Computed effects of mutations in a helical minibinder against 5-carboxymethyl-2-hydroxymuconate isomerase

The target was 5-carboxymethyl-2-hydroxymuconate isomerase from Noviherbaspirillum, and the binder was a 64-residue minibinder. All structures and binding outcomes described here were computed from predicted interfaces; none has been measured.

Target sequence: MPHIWVEHSSNLEGKLDLPLLLTGVHCAAVNTGMFAEGAIRTRLQSVDQYRIGDGHPDNAFVHVVIRIAAGRNLQTKTQIGEAMFAELCRLLERQYASMPLGLSLEVQELDAALNFKQNNLQSHIDRRNADAGRRAGQAA

Starting binder sequence: MESSSSSSEAFRRFIRRMIFRLFELALALQRLKNKSDDGDSREFYSALIKAVNEPAYALLRLLQ

Predicted structure:
């Protein structure tokens, strides 16, 4: 953990670079320094059925949920949320300036007793990075 | 009237690719920061991460 969900209204398709948004949000989580890279799993979901405010078809939203393990104090959780939300706003700066768009982010916690996992992603990441370092050293 | 549009599309694809590369560099710098025990080194990597992310967002504004 963390798990990150980026949810958006489907009327944003064609107005956003969705792979870039996904990657930017994921990188924001990594760059907090609060999570092992291999623990972060980020997904993007387009929502076809929605109503926003007065129902005008141009109204749009992007909402991010980051679910983290419990145990951090409120100040640390707030810092994570603020850093990630700042990056979300920067990723969508032009869209926010040019269209009716609601941006939001929330930090959720998962009780340790309810957190079940088996994850080898970090060990594979570490091995790949060690292999890349050896190849670069040999080529030099 | 495709040539002007094609050149613009090629330029946009190049800029987009550069943004992804800058994000990847920031990830690599974070890995270095995470391995650092020394406060001066950690602060140095934090400054580099900011310095890499700023041009990424500048390029993003160019695309938009």
């Amino acid at each position: 953990m963390p798990h990150i969900w980026v949810e958006h209204s489907s009327n944003l398709e064609g107005k956003l670079d969705l792979p870039l948004l996904l990657t930017g949000v994921h990188c924001a989580a990594v760059n907090t320094g609060m999570f092992a890279e291999g623990a972060i799993r980020t997904r993007l979901q387009s929502v076809d059925q929605y109503r926003i405010g007065d129902g005008h078809p141009d109204n749009a939203f992007v909402h991010v949920v980051i679910r983290i393990a419990a145990g951090r104090n409120l100040q640390t959780k707030t810092q994570i949320g603020e850093a990630m939300f700042a990056e979300l706003c920067r990723l969508l700066e032009r869209q926010y300036a040019s269209m009716p768009l609601g941006l939001s982010l929330e930090v959720q916690e998962l009780d340790a007793a309810l957190n079940f996992k088996q994850n080898n992603l970090q060990s594979h990441i570490d091995r790949r990075n060690a292999d890349a370092g050896r190849r670069a050293g040999q080529a030099a | 009237m495709e040539s002007s549009s094609s050149s613009s599309e090629a330029f946009r694809r190049f800029i987009r690719r550069m943004i992804f590369r800058l994000f990847e560099l920031a990830l690599a710098l974070q890995r270095l920061k995470n391995k650092s025990d020394d406060g001066d080194s950690r602060e140095f990597y934090s400054a580099l991460i900011k310095a890499v992310n700023e041009p990424a967002y500048a390029l993003l504004r160019l695309l938009q």

In the starting model, two binder helices lay against the target. On helix 1, Ile19, Phe20, Phe23 and Leu27 covered a largely nonpolar strip made up of the target's Pro19, Leu20, Thr23, Gly24, Cys27 and Val30. Binder Arg16 and Arg31 formed salt bridges with target Asp17 and Glu37, and Gln30 packed against target Val30 and Asn31. On helix 2, Glu54 paired with target Arg90, Arg61 paired with target Glu93, and Leu60 sat against target Leu20 and Leu91. Tyr57 hydrogen-bonded to target Glu87 and packed on Glu87, Arg90 and Leu91. At the end of the chain, Gln64 met target Arg94 and Gln95. This design was the first current lead.

The first mutant carried tyrosine 57 to valine, in helix 2, replacing the side chain that bonded to target Glu87 and lay over Arg90 and Leu91. It scored below the current lead, which was retained. Val57 kept only the packing on target Arg90, and the neighbouring Glu54 lost its salt bridge with that same arginine. Valine is smaller than tyrosine and has no hydroxyl, which probably accounts for the lost contacts.

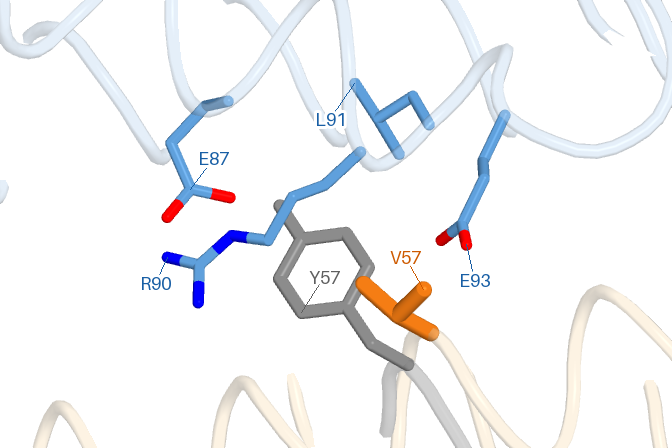
Close-up of tyrosine 57 to valine, with the old side chain in gray, the new one in orange and target residues Glu87, Arg90, Leu91 and Glu93 in blue. The close-ups each come from a single predicted structure, whose polar contacts are dashed; the text follows the consensus of the predictions, so the two can differ.

In the next mutant, glutamine 30 to aspartate altered the helix 1 residue that packed on target Val30 and Asn31. The predicted effect was strongly negative, and the starting design remained the current lead. The binder could no longer be placed with confidence, so no new contacts can be described. A likely factor is the negative charge, introduced where a neutral amide had packed.

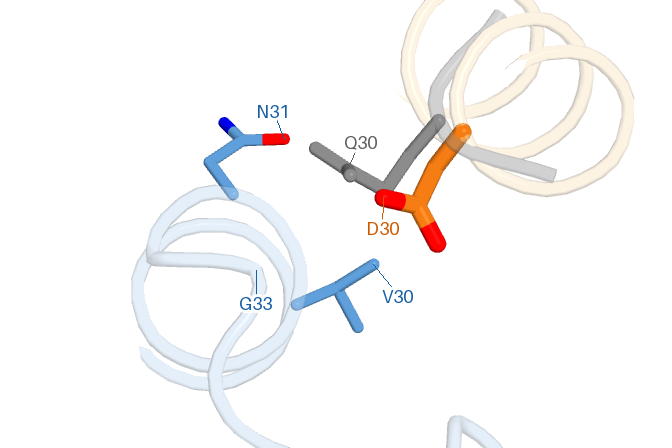
Close-up of glutamine 30 to aspartate, with target residues Val30, Asn31 and Gly33.

The following mutant combined arginine 16 to isoleucine, glutamine 30 to methionine and isoleucine 49 to lysine. Arg16 had bridged to target Asp17, Gln30 had packed on Val30 and Asn31, and Ile49 had only grazed Asn31. The modelled interface deteriorated greatly, leaving the lead unchanged. No reliable placement was obtained. Losing the positive charge opposite target Asp17 may have contributed, but the three mutations cannot be separated.

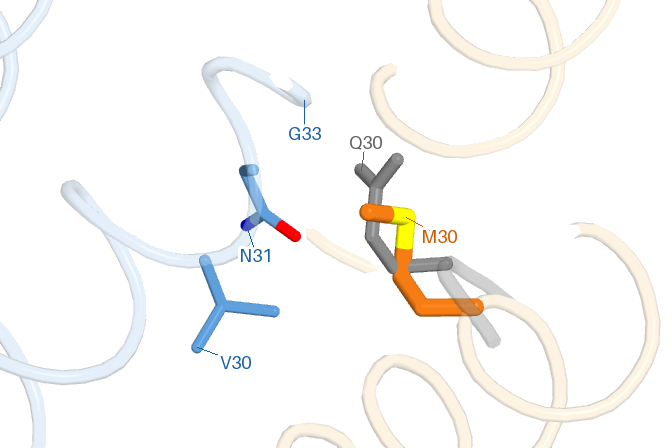
Close-up of glutamine 30 to methionine, with target residues Val30, Asn31 and Gly33.

Arginine 16 to phenylalanine, glutamate 54 to serine and leucine 60 to phenylalanine were then introduced together. The old residues supplied salt bridges to target Asp17 and Arg90 and packing on Leu20 and Leu91. By the score this mutant was far inferior to the current lead, which stood. Again the model gave no dependable arrangement. Two charged partners were removed at once, a plausible cause, although the larger side chain at position 60 may also have mattered.

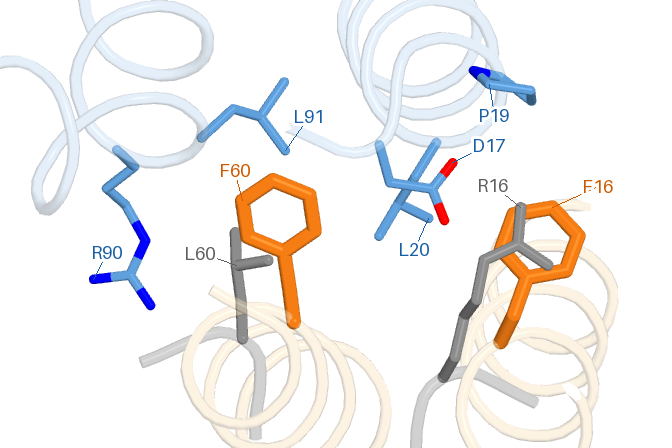
Close-up of arginine 16 to phenylalanine and leucine 60 to phenylalanine, with target residues Asp17, Pro19, Leu20, Arg90 and Leu91.

Leucine 27 to methionine was made alone, at the helix 1 position resting on target Cys27 and Val30. It was predicted to improve binding by a large margin and became the current lead. Met27 touched the same two target residues, while binder Phe23 additionally reached target Leu91. Methionine's longer, more flexible side chain may fit this nonpolar patch better, but the contacts alone do not explain so large a gain.

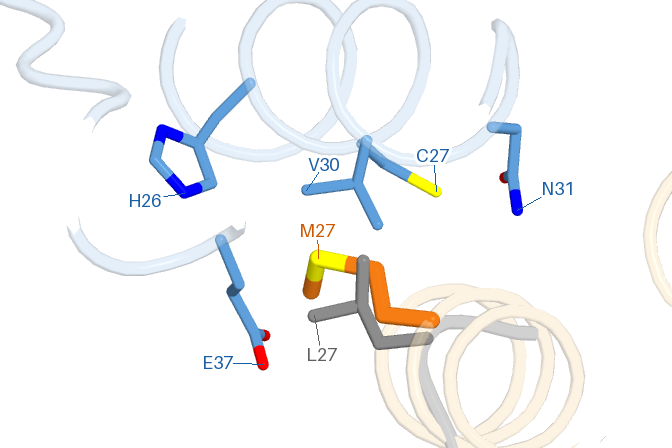
Close-up of leucine 27 to methionine, with target residues His26, Cys27, Val30, Asn31 and Glu37.

On that background, a mutant combined phenylalanine 20 to leucine, serine 46 to arginine and glutamine 64 to aspartate. Phe20 had packed on target Pro19, Leu20 and Thr23, Ser46 had no steady target contact, and Gln64 had engaged Arg94 and Gln95. The mutant scored below the current lead and was not carried forward. Leu20 of the binder no longer reached target Pro19, Arg46 remained without contact, and Asp64 gained a salt bridge with target Arg94. The smaller side chain at position 20 may have cost more than the new charge pair returned, though the mutations were not tested apart.

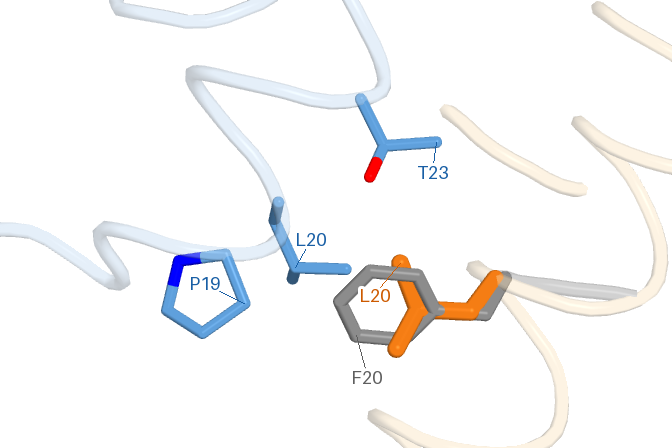
Close-up of phenylalanine 20 to leucine, with target residues Pro19, Leu20 and Thr23.

Serine 7 to alanine, alanine 26 to lysine and glutamate 54 to aspartate formed the next mutant. Ser7 had no steady contact, Ala26 lay only at the edge of target Cys27 and Asn31, and Glu54 paired with target Arg90. The modelled interface improved, and this mutant became the current lead. Lys26 now packed on Cys27 and Asn31 and formed a salt bridge with target Glu87, while its backbone hydrogen-bonded to Asn31. Asp54 preserved the pairing with Arg90, and binder Asn53 gained a hydrogen bond to Glu87. A positive charge near Glu87 is a reasonable explanation, but at this stage the gain belonged to the set.

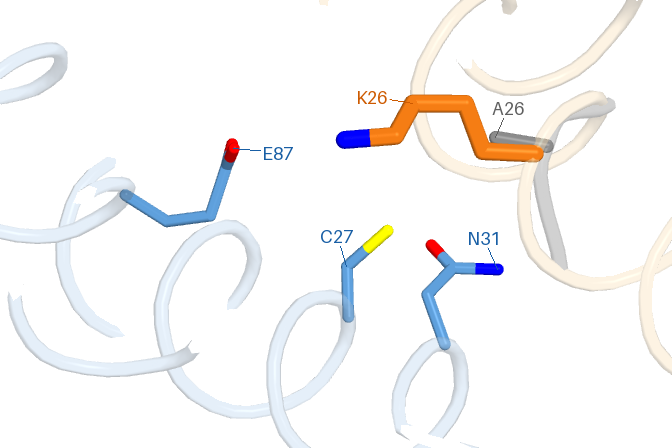
Close-up of alanine 26 to lysine, with target residues Cys27, Asn31 and Glu87.

Arginine 12 to histidine changed a helix 1 residue with no steady target contact. The score was essentially level with that of the current lead, which was kept. His12 also made no contact, consistent with a position outside the interface.

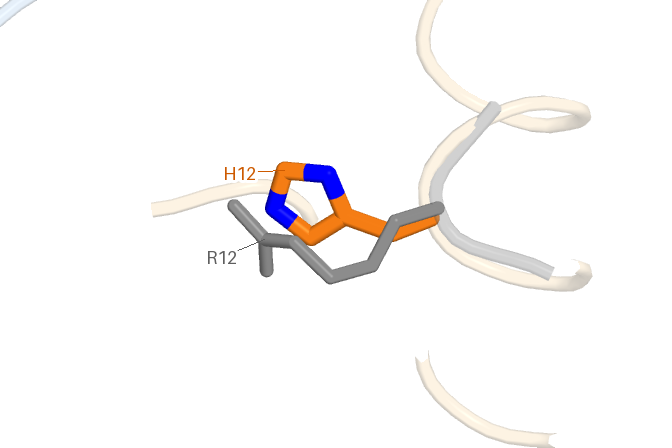
Close-up of arginine 12 to histidine, where no target residue is close enough to be drawn.

Serine 6 to proline, tyrosine 57 to valine and leucine 60 to isoleucine were tested together. Ser6 touched nothing on the target, Tyr57 bonded to Glu87 and packed on Arg90 and Leu91, and Leu60 packed on Leu20 and Leu91. The predicted effect was negative, so the lead did not change. Val57 kept only Arg90 and Ile60 only Leu20; the bonds from binder Lys26 and Asn53 to Glu87 also disappeared. Reduced cover of target Leu91 is a likely contributor, without showing which mutation mattered most.

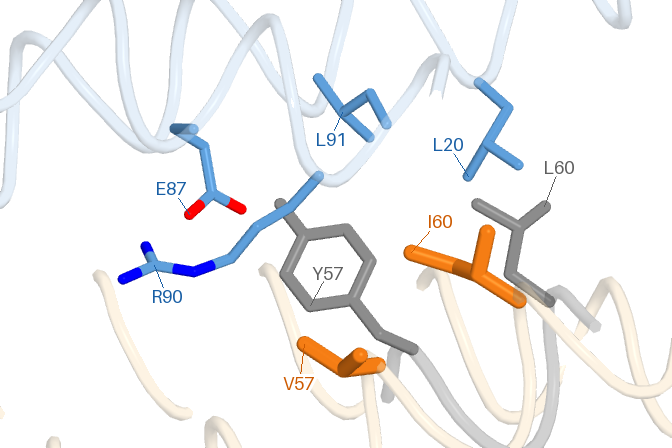
Close-up of tyrosine 57 to valine and leucine 60 to isoleucine, with target residues Leu20, Glu87, Arg90 and Leu91.

Another mutant paired the same serine 6 to proline with phenylalanine 20 to leucine and leucine 60 to methionine. Phe20 had covered target Pro19, Leu20 and Thr23, and Leu60 had covered Leu20 and Leu91. It was inferior to the current lead by the score and was set aside. Leucine at position 20 again lost Pro19, Met60 kept only Leu91, and Asp54 lost its salt bridge with Arg90. Thinner nonpolar packing fits the result, but its source within the combination is unresolved.

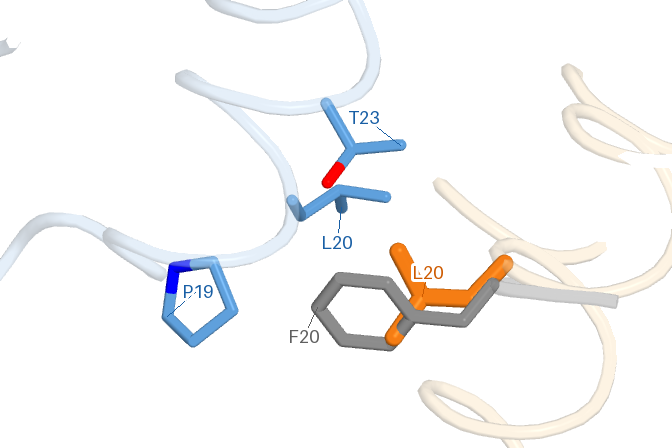
Close-up of phenylalanine 20 to leucine, with target residues Pro19, Leu20 and Thr23.

Tyrosine 57 to valine was next made alone in the current lead, where Tyr57 bonded to target Glu87 and packed on Arg90 and Leu91. It was predicted to impair binding, and the lead stayed in place. Val57 touched only Arg90, and the links from Lys26 and Asn53 to Glu87 and from Asp54 to Arg90 were lost. New hydrogen bonds from the Gln64 side chain to the backbone of target Leu91 and Arg94 did not compensate. As before, valine offers neither tyrosine's hydroxyl nor its broad ring.

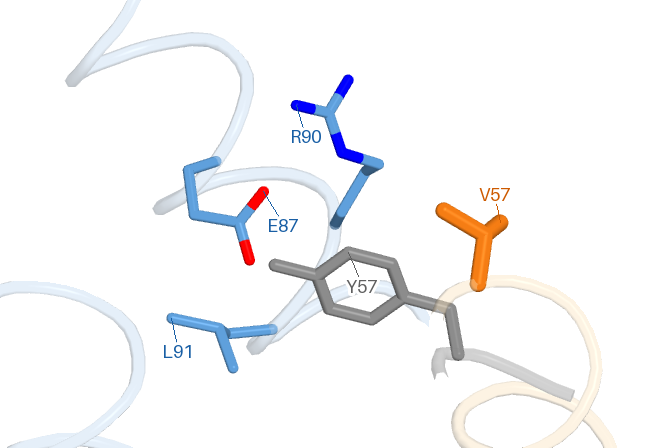
Close-up of tyrosine 57 to valine, with target residues Glu87, Arg90 and Leu91.

Methionine 18 to glutamate affected a helix 1 residue without a steady target contact. The mutant scored about the same as the current lead and did not replace it. Glu18 made no contact either; the only addition was packing of binder Arg31 on target Glu37, with which it was already paired. The position appears to lie away from the interface.

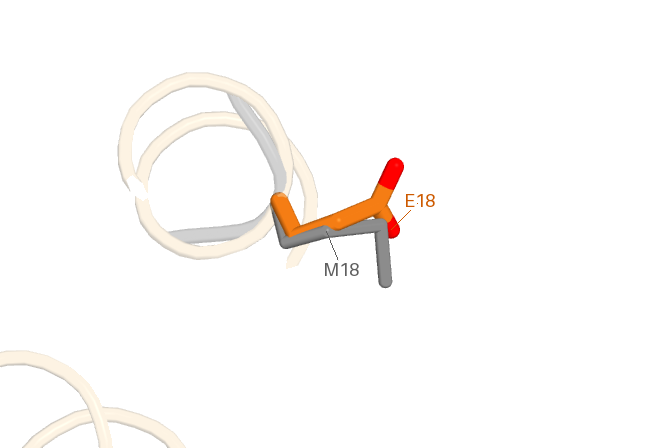
Close-up of methionine 18 to glutamate, where no target residue is close enough to be drawn.

Lysine 26 to alanine reversed one of the lead's mutations, at the residue packing on target Cys27 and Asn31 and bridging to Glu87. This mutant scored below the current lead, which kept its lysine. Ala26 retained only the backbone hydrogen bond to Asn31, and Asn53 lost its bond to Glu87. The comparison isolates a predicted benefit of lysine here, probably from its charge and greater reach.

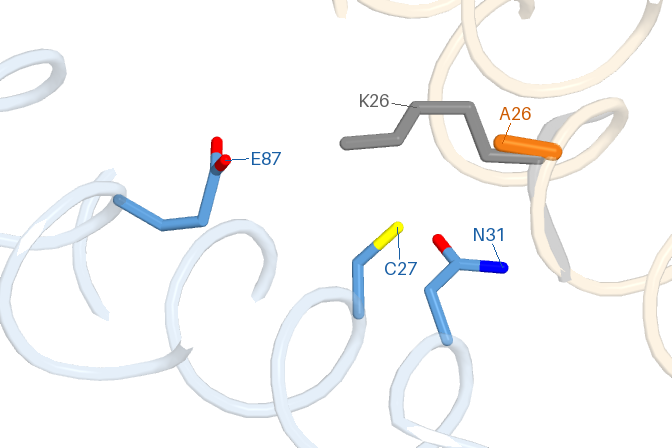
Close-up of lysine 26 to alanine, with target residues Cys27, Asn31 and Glu87.

Phenylalanine 23 to tyrosine, glutamine 30 to asparagine and leucine 60 to proline were then combined. Phe23 had packed on target Leu20, Thr23, Gly24, Cys27 and Leu91, Gln30 on Val30 and Asn31 with a hydrogen bond to Asn31, and Leu60 on Leu20 and Leu91. The modelled interface deteriorated sharply, and the lead was unaffected. Tyr23 lost only Leu91, Asn30 shifted to Val30 alone, and Pro60 made little contact with Leu20. Proline tends to disrupt helices, a probable factor, though not an isolated one.

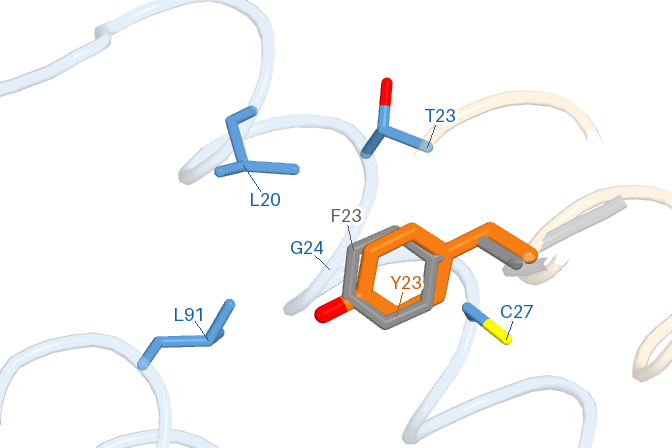
Close-up of phenylalanine 23 to tyrosine, with target residues Leu20, Thr23, Gly24, Cys27 and Leu91.

The next mutant joined phenylalanine 20 to alanine, glutamine 30 to histidine and asparagine 53 to leucine. These replaced packing on target Pro19, Leu20 and Thr23, contacts with Val30 and Asn31, and a hydrogen bond to Glu87. It scored far below the current lead, which was retained. The predicted placement was too uncertain to read contacts from. Alanine's small size would leave much of the Phe20 site uncovered, but the other mutations may share the blame.

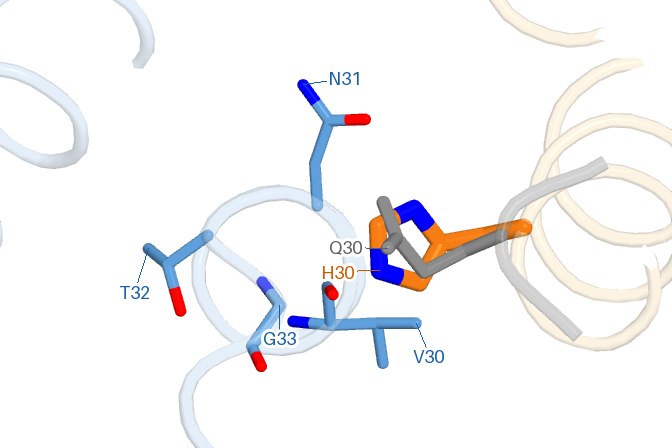
Close-up of glutamine 30 to histidine, with target residues Val30, Asn31, Thr32 and Gly33.

Tyrosine 57 to isoleucine, made alone, again replaced the residue joined to target Glu87 and packed on Arg90 and Leu91. The predicted effect was negative, and the lead persisted. Ile57 touched only Arg90, while Asn53 and Asp54 lost their bonds to Glu87 and Arg90. Like valine, isoleucine is nonpolar and lacks an aromatic ring.

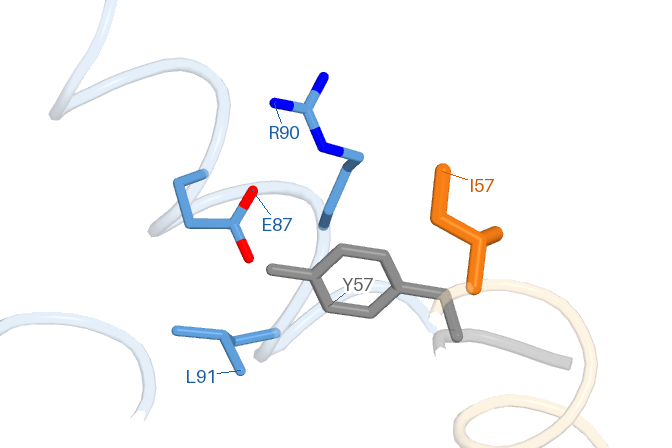
Close-up of tyrosine 57 to isoleucine, with target residues Glu87, Arg90 and Leu91.

Phenylalanine 20 to arginine, glutamine 30 to tyrosine and arginine 31 to tyrosine were introduced together. Phe20 had packed on target Pro19, Leu20 and Thr23, Gln30 had met Val30 and Asn31, and Arg31 had bridged to Glu37. By the score the mutant was far inferior and was not adopted. Arg20 paired with target Asp17 but lost Thr23, Tyr30 kept its packing without the hydrogen bond, and Tyr31 turned to target Ile125, Asp126 and Asn129. Placing a charge on a mainly nonpolar patch and giving up the pairing with Glu37 are both plausible causes.

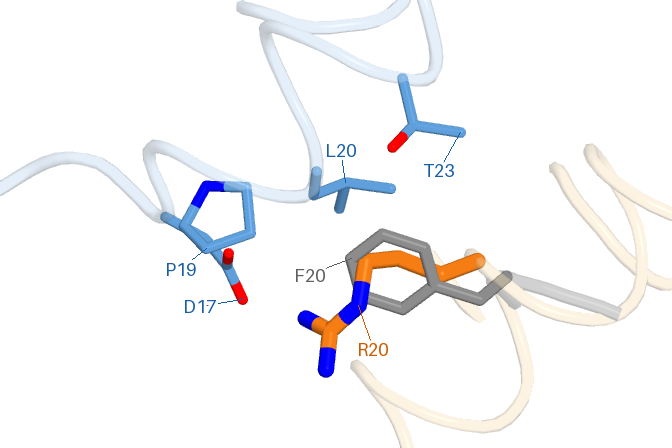
Close-up of phenylalanine 20 to arginine, with target residues Asp17, Pro19, Leu20 and Thr23.

The overall best design was therefore the current lead carrying serine 7 to alanine, alanine 26 to lysine, leucine 27 to methionine and glutamate 54 to aspartate. It scored far above the starting design, and its interface was predicted with confidence.

Final binder sequence: MESSSSASEAFRRFIRRMIFRLFELKMALQRLKNKSDDGDSREFYSALIKAVNDPAYALLRLLQ

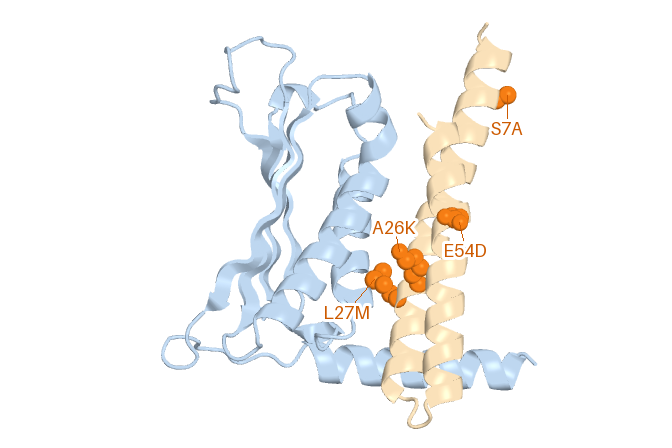
The whole final complex, with the target in pale blue, the binder in pale orange and the side chains that differ from the start as orange spheres.

Taken together, the predictions favor a nonpolar ridge on helix 1, flanked by charges matched to the target. Methionine was preferred to leucine at position 27, against target Cys27 and Val30. Phenylalanine suited position 20, over Pro19, Leu20 and Thr23; leucine, alanine and arginine there all appeared in weaker-scoring mutants, but never alone. Phe23 and Leu60 extend the nonpolar cover to target Leu91. Every replacement of Leu60 accompanied a decline, again only in combinations.

Position 57 calls for tyrosine, which can both bond to target Glu87 and cover Arg90 and Leu91; valine and isoleucine each scored lower when tested alone. Position 26 favors lysine, facing Glu87. Position 30 favors glutamine: aspartate alone was strongly unfavorable, and the other substitutes failed to help in mixed mutants. An acid at position 54 suits target Arg90, although aspartate and glutamate were not compared in isolation. Arginines at 16, 31 and 61 complement target Asp17, Glu37 and Glu93, but none was tested singly.

What the predictions advise against is a negative charge at position 30, small or branched aliphatic residues at position 57 and, more tentatively, proline at position 60 or loss of the aromatic ring at position 20. Positions 12 and 18, which lie off the interface, offered no predicted gain from the single changes tried.